# Side-chain swaps in a nanobody against HlyU

The target is the transcriptional activator HlyU from a Gammaproteobacteria bacterium: MSFLKNLFGSGRAKVNKKEAVTYKGFAIQPCPKNVAHGWTTEAVITFERDGQTQTHRFIRADISFSREDAVDLTLNKVQTMIDSMGEKSFRD

The starting nanobody, numbered sequentially along the chain: QVQLVESGGGSVQAGGSLRLSCAASGSTFSIVSMGWYRQAPGKQRELVAAINSSGKTKYADFVKGRFTISRDNAKNTVYLQMNSLKPEDTAVYYCKALVLLRGPRPEYADYWGQGTQVTVSS

Predicted starting complex, target first:
Amino acid sequence: MSFLKNLFGSGRAKVNKKEAVTYKGFAIQPCPKNVAHGWTTEAVITFERDGQTQTHRFIRADISFSREDAVDLTLNKVQTMIDSMGEKSFRD
Amino acid sequence: QVQLVESGGGSVQAGGSLRLSCAASGSTFSIVSMGWYRQAPGKQRELVAAINSSGKTKYADFVKGRFTISRDNAKNTVYLQMNSLKPEDTAVYYCKALVLLRGPRPEYADYWGQGTQVTVSS
């Protein structure tokens, strides 16, 4: 999707909509990039706060050797963060 | 910024061993993965071995169990233990690190070492 290119710079992120998950009111779209030695741990997270759509970038240092593993790891880490901190995860 | 310093190259007879080291230094980054590449004269640079932050490894087919990549997280250092060396292993060996730069906009970045020569004589 073109808006993901804008969030992650000029490169092309490969997005599979089937991998998107809604979790506790947060829409999680994994978007791993193929880099040296594997696939990144990246997602775009959207949710509603005070009538406004919030969009935030999730990025971590972990890397997986397969794209499928990167998606699974990314979803797990985002869900764990949401369970710990909720909307506080995305302040600033 | 991040700097990579390689060491441990040199000359050895066929069947011998060498241990390469690559230390990453700098501030404001997390190591995502580190790996070794090699380039012989007239050939393309090729992956030898890589290790990610969780300790998982990947080896090129030509390694066939002769090389072992390992990592010392406390020192941000990756090692390549090279056993049963063959003349066809002669190449410049390069360390590559993929890092996540800390800051207001974290980004992935690649860094290369300057290379270390490995020469295997028959």

All structures and outcomes here are computed predictions, and none has been tested by experiment.

## N52Y

N52, in the nanobody's CDR2, rests against target I63 and hydrogen-bonds to its backbone. With tyrosine there, the candidate is a poorer predicted binder than the starting design. It has no reliable pose, so a ring too bulky for the site is only a guess.

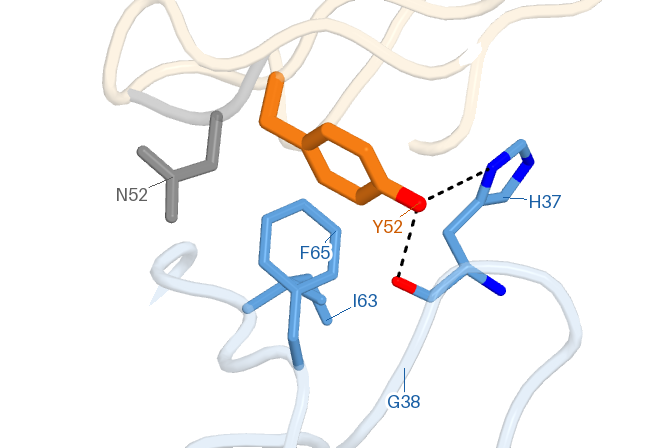
N52Y near target H37, I63 and F65, with the old side chain in gray, the new one in orange and target residues in blue. These views use one predicted model apiece and draw its polar contacts as dashes; the text goes by what most predictions agree on, which may be fewer bonds.

## V32A

V32 in CDR1 touches target A61 and I63. The alanine version is predicted to bind more tightly and becomes the current lead. A32 keeps both contacts, and binder L98 now reaches I63 too. A smaller side chain may let the surfaces settle closer.

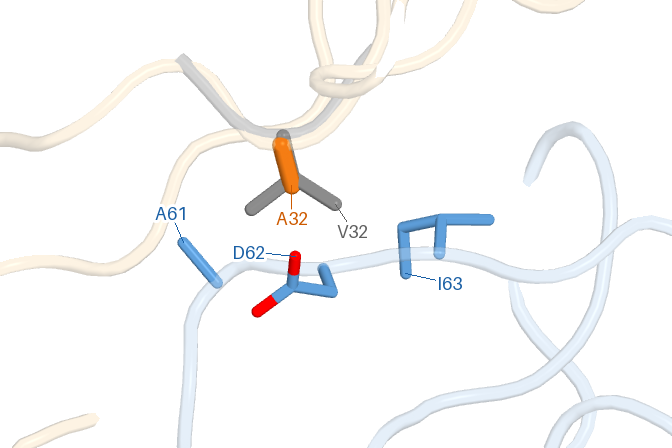
V32A beside target A61, D62 and I63.

## A32F

Phenylalanine replaces the alanine lying against target A61 and I63. Predicted binding weakens. F32 touches only A61, and binder S33 stops packing against target H37, which suggests the ring crowds a tight spot.

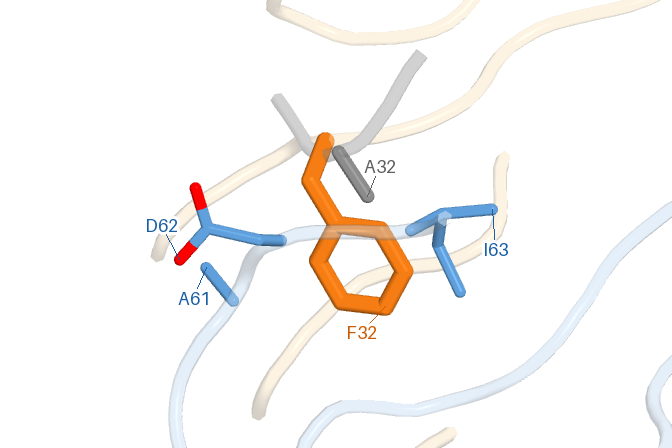
A32F with target A61, D62 and I63.

## S33D + L100I

S33 in CDR1 touches and hydrogen-bonds to target H37, while L100 in CDR3 covers target I59, R60 and A61. Swapping both gives a far poorer predicted binder, with no dependable pose. The new charge or the altered branching could be responsible.

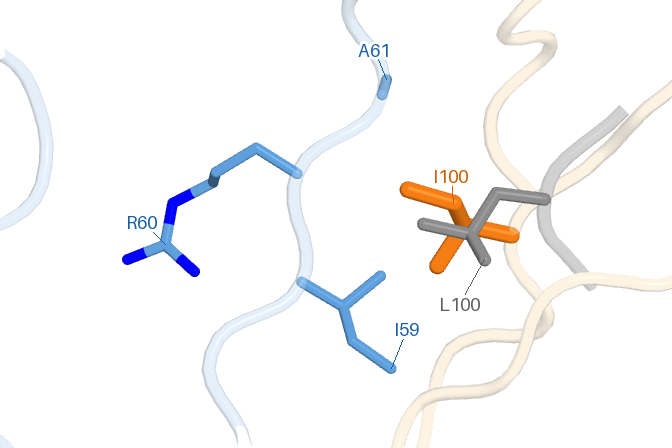
The L100I swap by target I59, R60 and A61.

## S33T

This swap keeps a hydroxyl at position 33, where serine bonds to target H37, and adds a methyl. The candidate is predicted to bind more weakly. T33 contacts target I63 instead, and binder L47 meets H37. The methyl may turn the hydroxyl away from its partner.

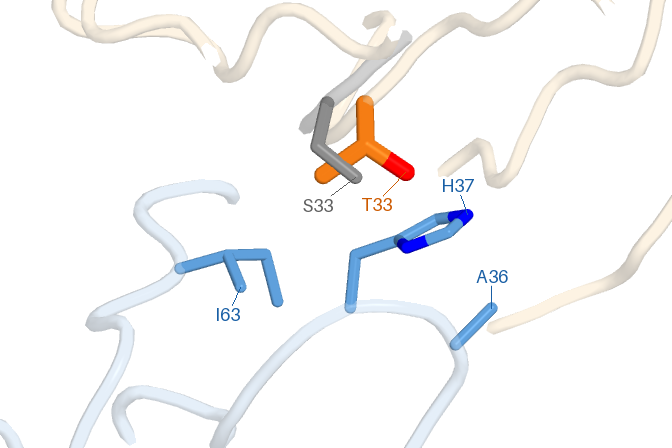
S33T among target A36, H37 and I63.

## A50G + P106T

A50 in CDR2 sits against target H37. P106 in CDR3 lies on target I59, and its backbone hydrogen-bonds to target R57. Predicted binding falls sharply with the two swaps, and the docking becomes uncertain. Each removes nonpolar surface and loosens the backbone, so either could be costly.

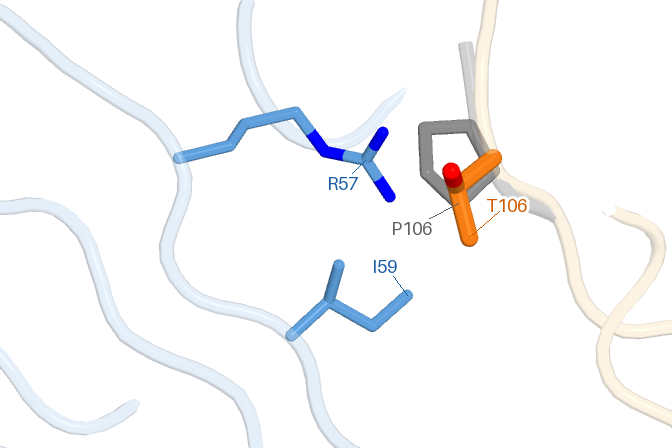
The P106T swap near target R57 and I59.

## N52I

Isoleucine replaces the asparagine that touches target I63 and bonds to its backbone. This candidate is a far better predicted binder and takes over as the current lead. I52 spreads across target I63, S64 and F65, while binder S53 now supplies a hydrogen bond to the I63 backbone. A compact hydrophobic group seems to suit this largely nonpolar patch, especially with a neighbor satisfying the backbone.

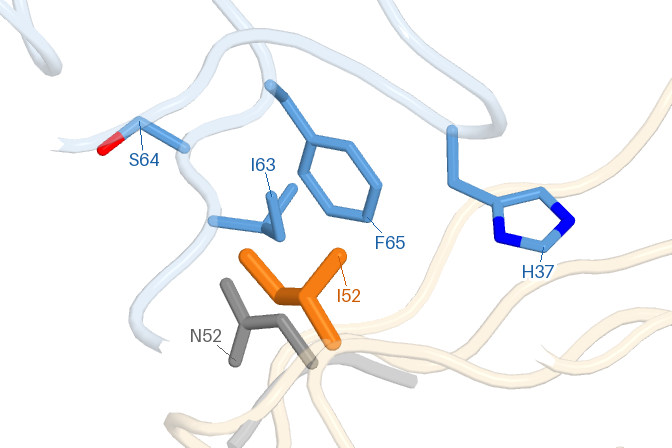
N52I with target H37, I63, S64 and F65.

## L100Y + P106L

Both swaps enlarge CDR3 residues: L100, which spans target I59 to A61, and P106, which engages target R57 and I59. The pair is predicted to bind much more weakly. Y100 misses R60, and L106 only grazes I59, without the backbone bond to R57. Binder S53 and R105 also lose hydrogen bonds, to the backbones of target I63 and L7. The loop probably fits less well, though neither swap can be singled out.

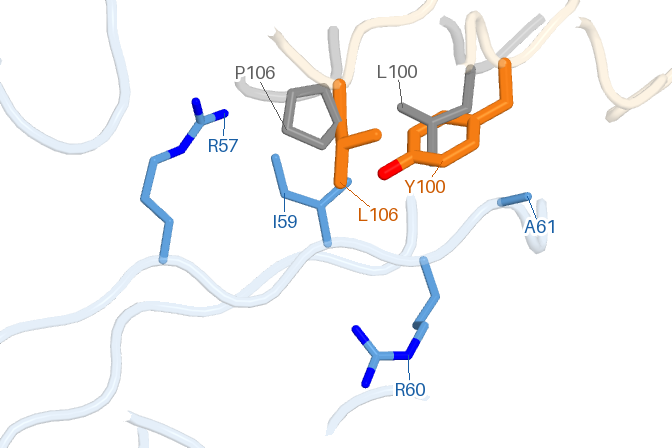
L100Y + P106L alongside target R57, I59, R60 and A61.

## I52N + R105K

I52, lying over target I63, S64 and F65, reverts to asparagine. R105 in CDR3, which bonds to the target L7 backbone and sits near the like-charged target R57, becomes lysine. A much poorer predicted binder results. N52 regains its bond to I63, but the S64 contact and binder S53's bond disappear, and K105 merely brushes R57. Undoing N52I could explain much of the drop, leaving the lysine's share unknown.

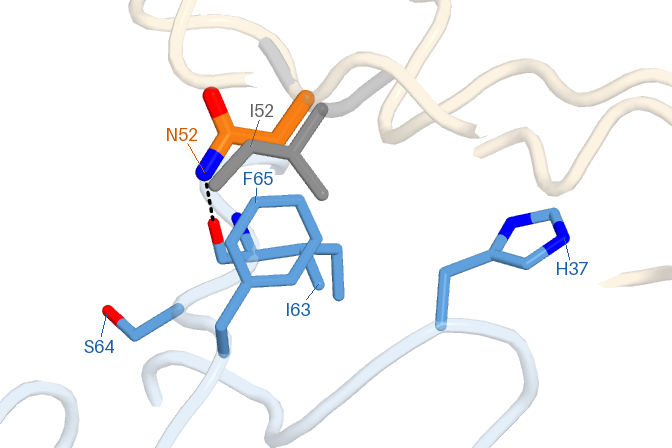
The I52N swap by target H37, I63, S64 and F65.

## T57Q

The binder's T57, in CDR2, only skims target F65. Glutamine leaves predicted binding about the same, and the current lead stays. Q57 is just as peripheral, and framework Y37 stops packing against target H37 at no evident cost.

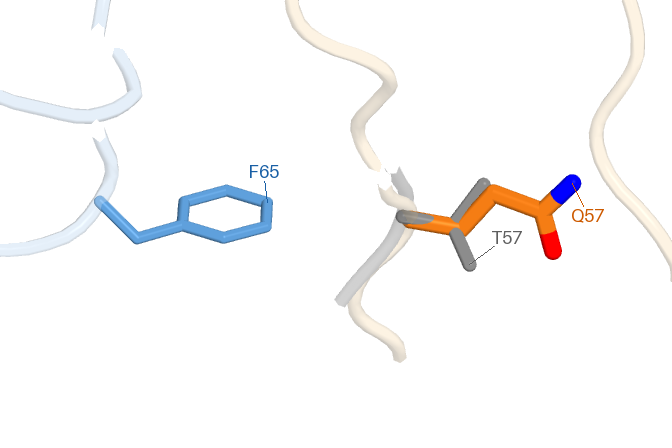
T57Q near target F65.

## T57P

Proline replaces the same threonine at the edge of target F65. The candidate is on a par with the current lead as a predicted binder and is not kept. P57 hardly meets F65, binder Y37 again loses its packing on target H37, and binder R105 lets go of target L7. Position 57 appears to contribute little.

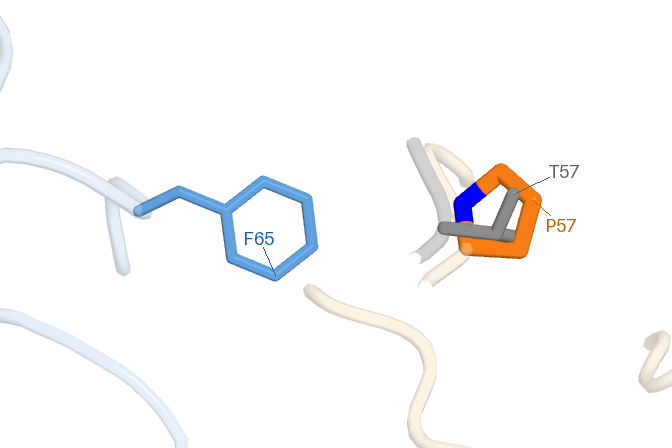
T57P next to target F65.

## T28G + Y108F

T28 in CDR1 has no stable target contact. Y108 in CDR3 lies across target T40, E42 and I59 and hydrogen-bonds to the target R60 backbone. Together the swaps yield a better predicted binder, and both enter the current lead. G28 remains unengaged, while F108 gives up the bond, keeps the packing and adds target A61. The ring may sit more snugly without its hydroxyl, but an indirect effect of the glycine cannot be excluded.

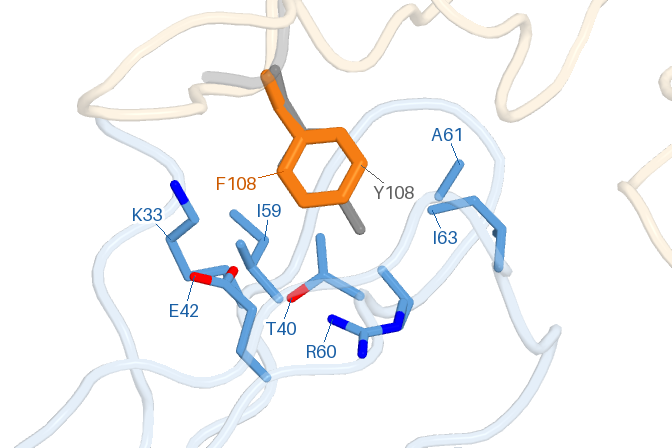
The Y108F swap with target T40, E42, I59, R60 and A61.

## L98K

L98 in CDR3 contacts target V35 and I63. With lysine, the nanobody is predicted to bind far more weakly. K98 touches V35 and A36 but leaves I63, while binder K96 loses target A36 and binder F108 loses target E42. A charged group is probably ill suited to these nonpolar neighbors.

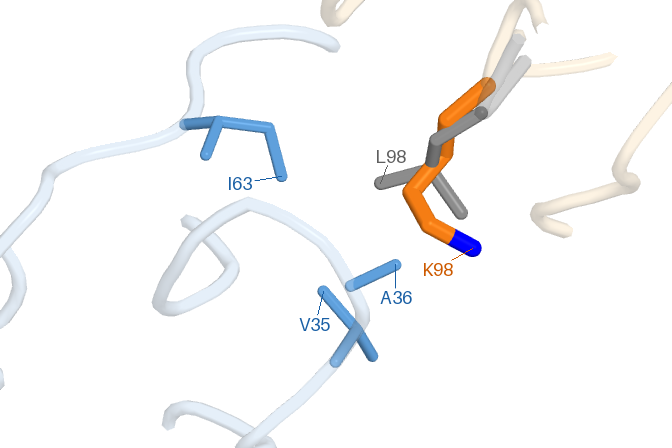
L98K among target V35, A36 and I63.

## F108L

Leucine replaces the ring covering target T40, E42, I59 and A61, making a poorer predicted binder. L108 reaches only T40 and I59, and the salt bridge from binder E107 to target R57 is lost. Binder S33 gains target I63, and binder S53 moves its bond from I63 to target D62. Leucine seems to cover too little of this strand surface.

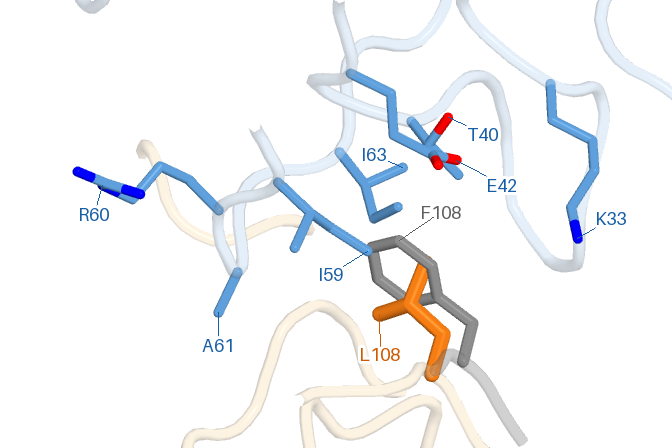
F108L against target T40, E42, I59 and A61.

## G35E + I52M

G35 in CDR1 scarcely touches target H37, and I52 covers target I63, S64 and F65. Predicted binding is far weaker after this double swap. E35 and M52 both press on H37, which loses its contacts with binder S33 and A50. M52 keeps I63 and F65 but not S64, and binder F108 gains I63. The longer side chains may displace the histidine's usual partners.

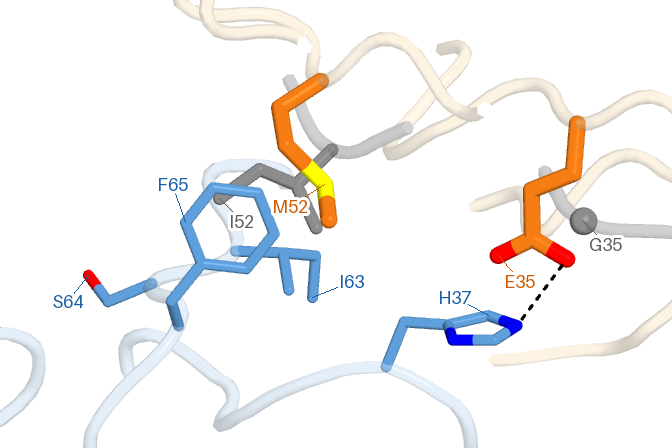
G35E + I52M around target H37, I63, S64 and F65.

## F108G

This swap removes the side chain that spans target T40, E42, I59 and A61. The candidate is predicted to bind more weakly. G108 forms a backbone-to-backbone hydrogen bond with target F8, which binder L98 also touches, and binder S33 and S53 shift as they do with F108L. Binder I52 loses target S64, and binder P106 loses target I59. The new contacts apparently cannot make up for the ring.

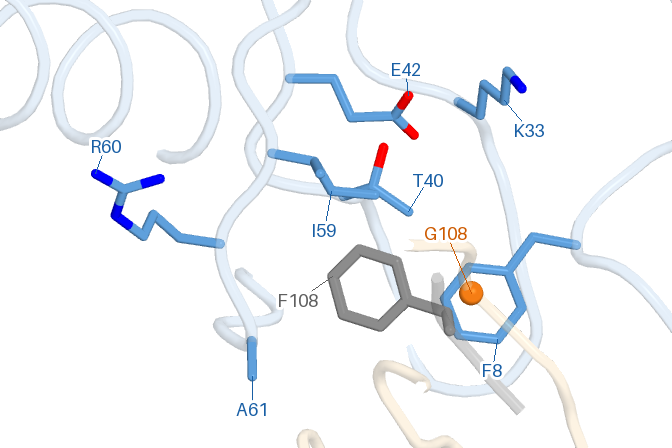
F108G with target F8, T40, E42, I59 and A61.

## S53Y + L100V

S53 in CDR2 bonds to the target I63 backbone, and L100 covers target I59 to A61. The combination is a much poorer predicted binder. Y53 trades the bond for packing on target A61 and D62, and V100 reaches only A61. Binder I52 and F108 lose target S64 and A61, respectively, and binder E107 loses its salt bridge. Either the missing bond or valine's shorter reach could matter.

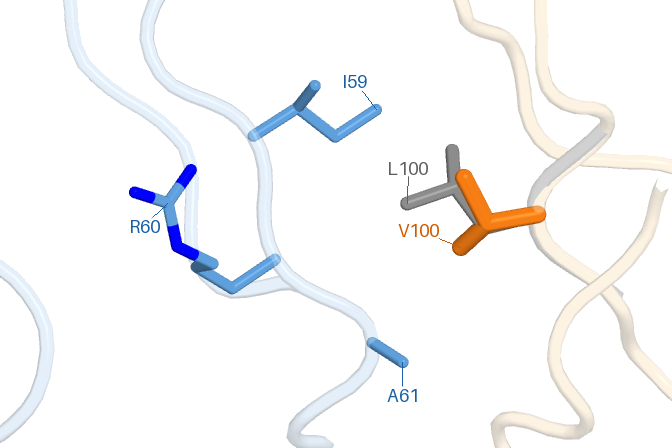
The L100V swap beside target I59, R60 and A61.

## I31V

I31 in CDR1 makes only glancing contact with target A61. Valine brings no appreciable change in predicted binding, so the current lead stands. V31 has no lasting target contact, suggesting that the removed carbon matters little.

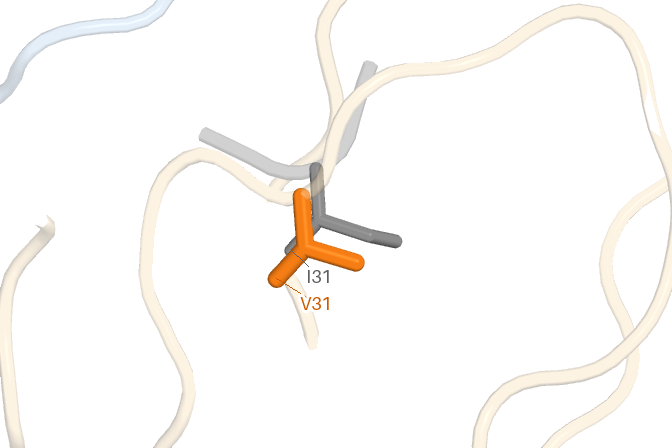
I31V, with no target residue close enough to be drawn.

## A32Y + G35S

A32 nestles against target A61 and I63, and G35 lies just at the edge of target H37. With both enlarged, the candidate is a poorer predicted binder. Neither new residue holds a steady contact, and binder S33 and A50 lose H37. Binder I31, S33 and L47 pick up target A61, I63 and H37, respectively. Crowding at position 32 would agree with A32F, though G35S may contribute.

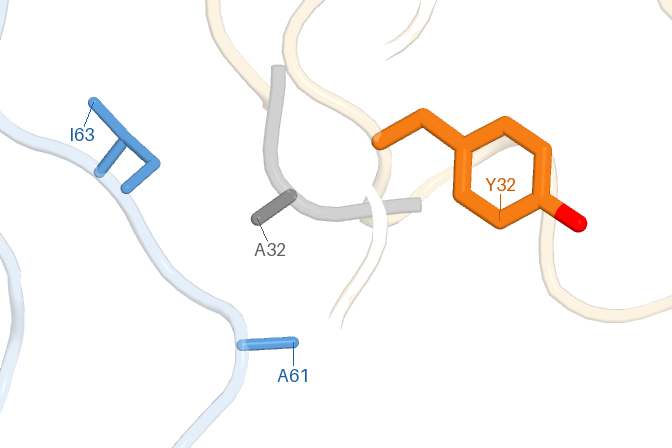
The A32Y swap near target A61 and I63.

## The resulting design

The best design carries T28G + V32A + N52I + Y108F. It is predicted to bind far more tightly than the starting nanobody, and its interface is modelled with confidence.

Its sequence is: QVQLVESGGGSVQAGGSLRLSCAASGSGFSIASMGWYRQAPGKQRELVAAIISSGKTKYADFVKGRFTISRDNAKNTVYLQMNSLKPEDTAVYYCKALVLLRGPRPEFADYWGQGTQVTVSS

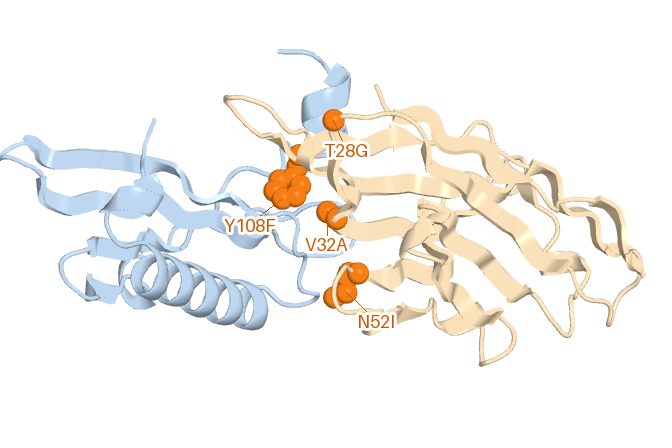
The final complex, with the target in pale blue, the nanobody in pale orange and the side chains that differ from the start as orange spheres.

## What this target wants from a binder

The predictions favor closely fitted, mostly nonpolar side chains along the target's stretch from I59 to F65. At binder position 52, isoleucine gives the largest predicted gain, with S53 bonding to the target I63 backbone and binder K56 and K58 resting on target F65. Position 32 does best with alanine, and aromatic rings are disfavored at both 32 and 52. Position 108 does favor a ring over target T40, E42, I59 and A61, with phenylalanine ahead of leucine and glycine.

Around target H37, the predictions favor keeping binder S33 and Y37 as hydrogen-bond partners, with small residues at 35 and 50. Even threonine at 33 is a setback. In CDR3, they favor hydrophobic L98 between target V35 and I63, where lysine should be avoided, and retaining L100, P106 and the E107 salt bridge to target R57. The evidence for binder positions 35, 50, 53, 100 and 106 comes only from paired swaps, and Y37 and E107 are never varied. Binder positions 31 and 57 tolerate the swaps tried but offer no predicted gain.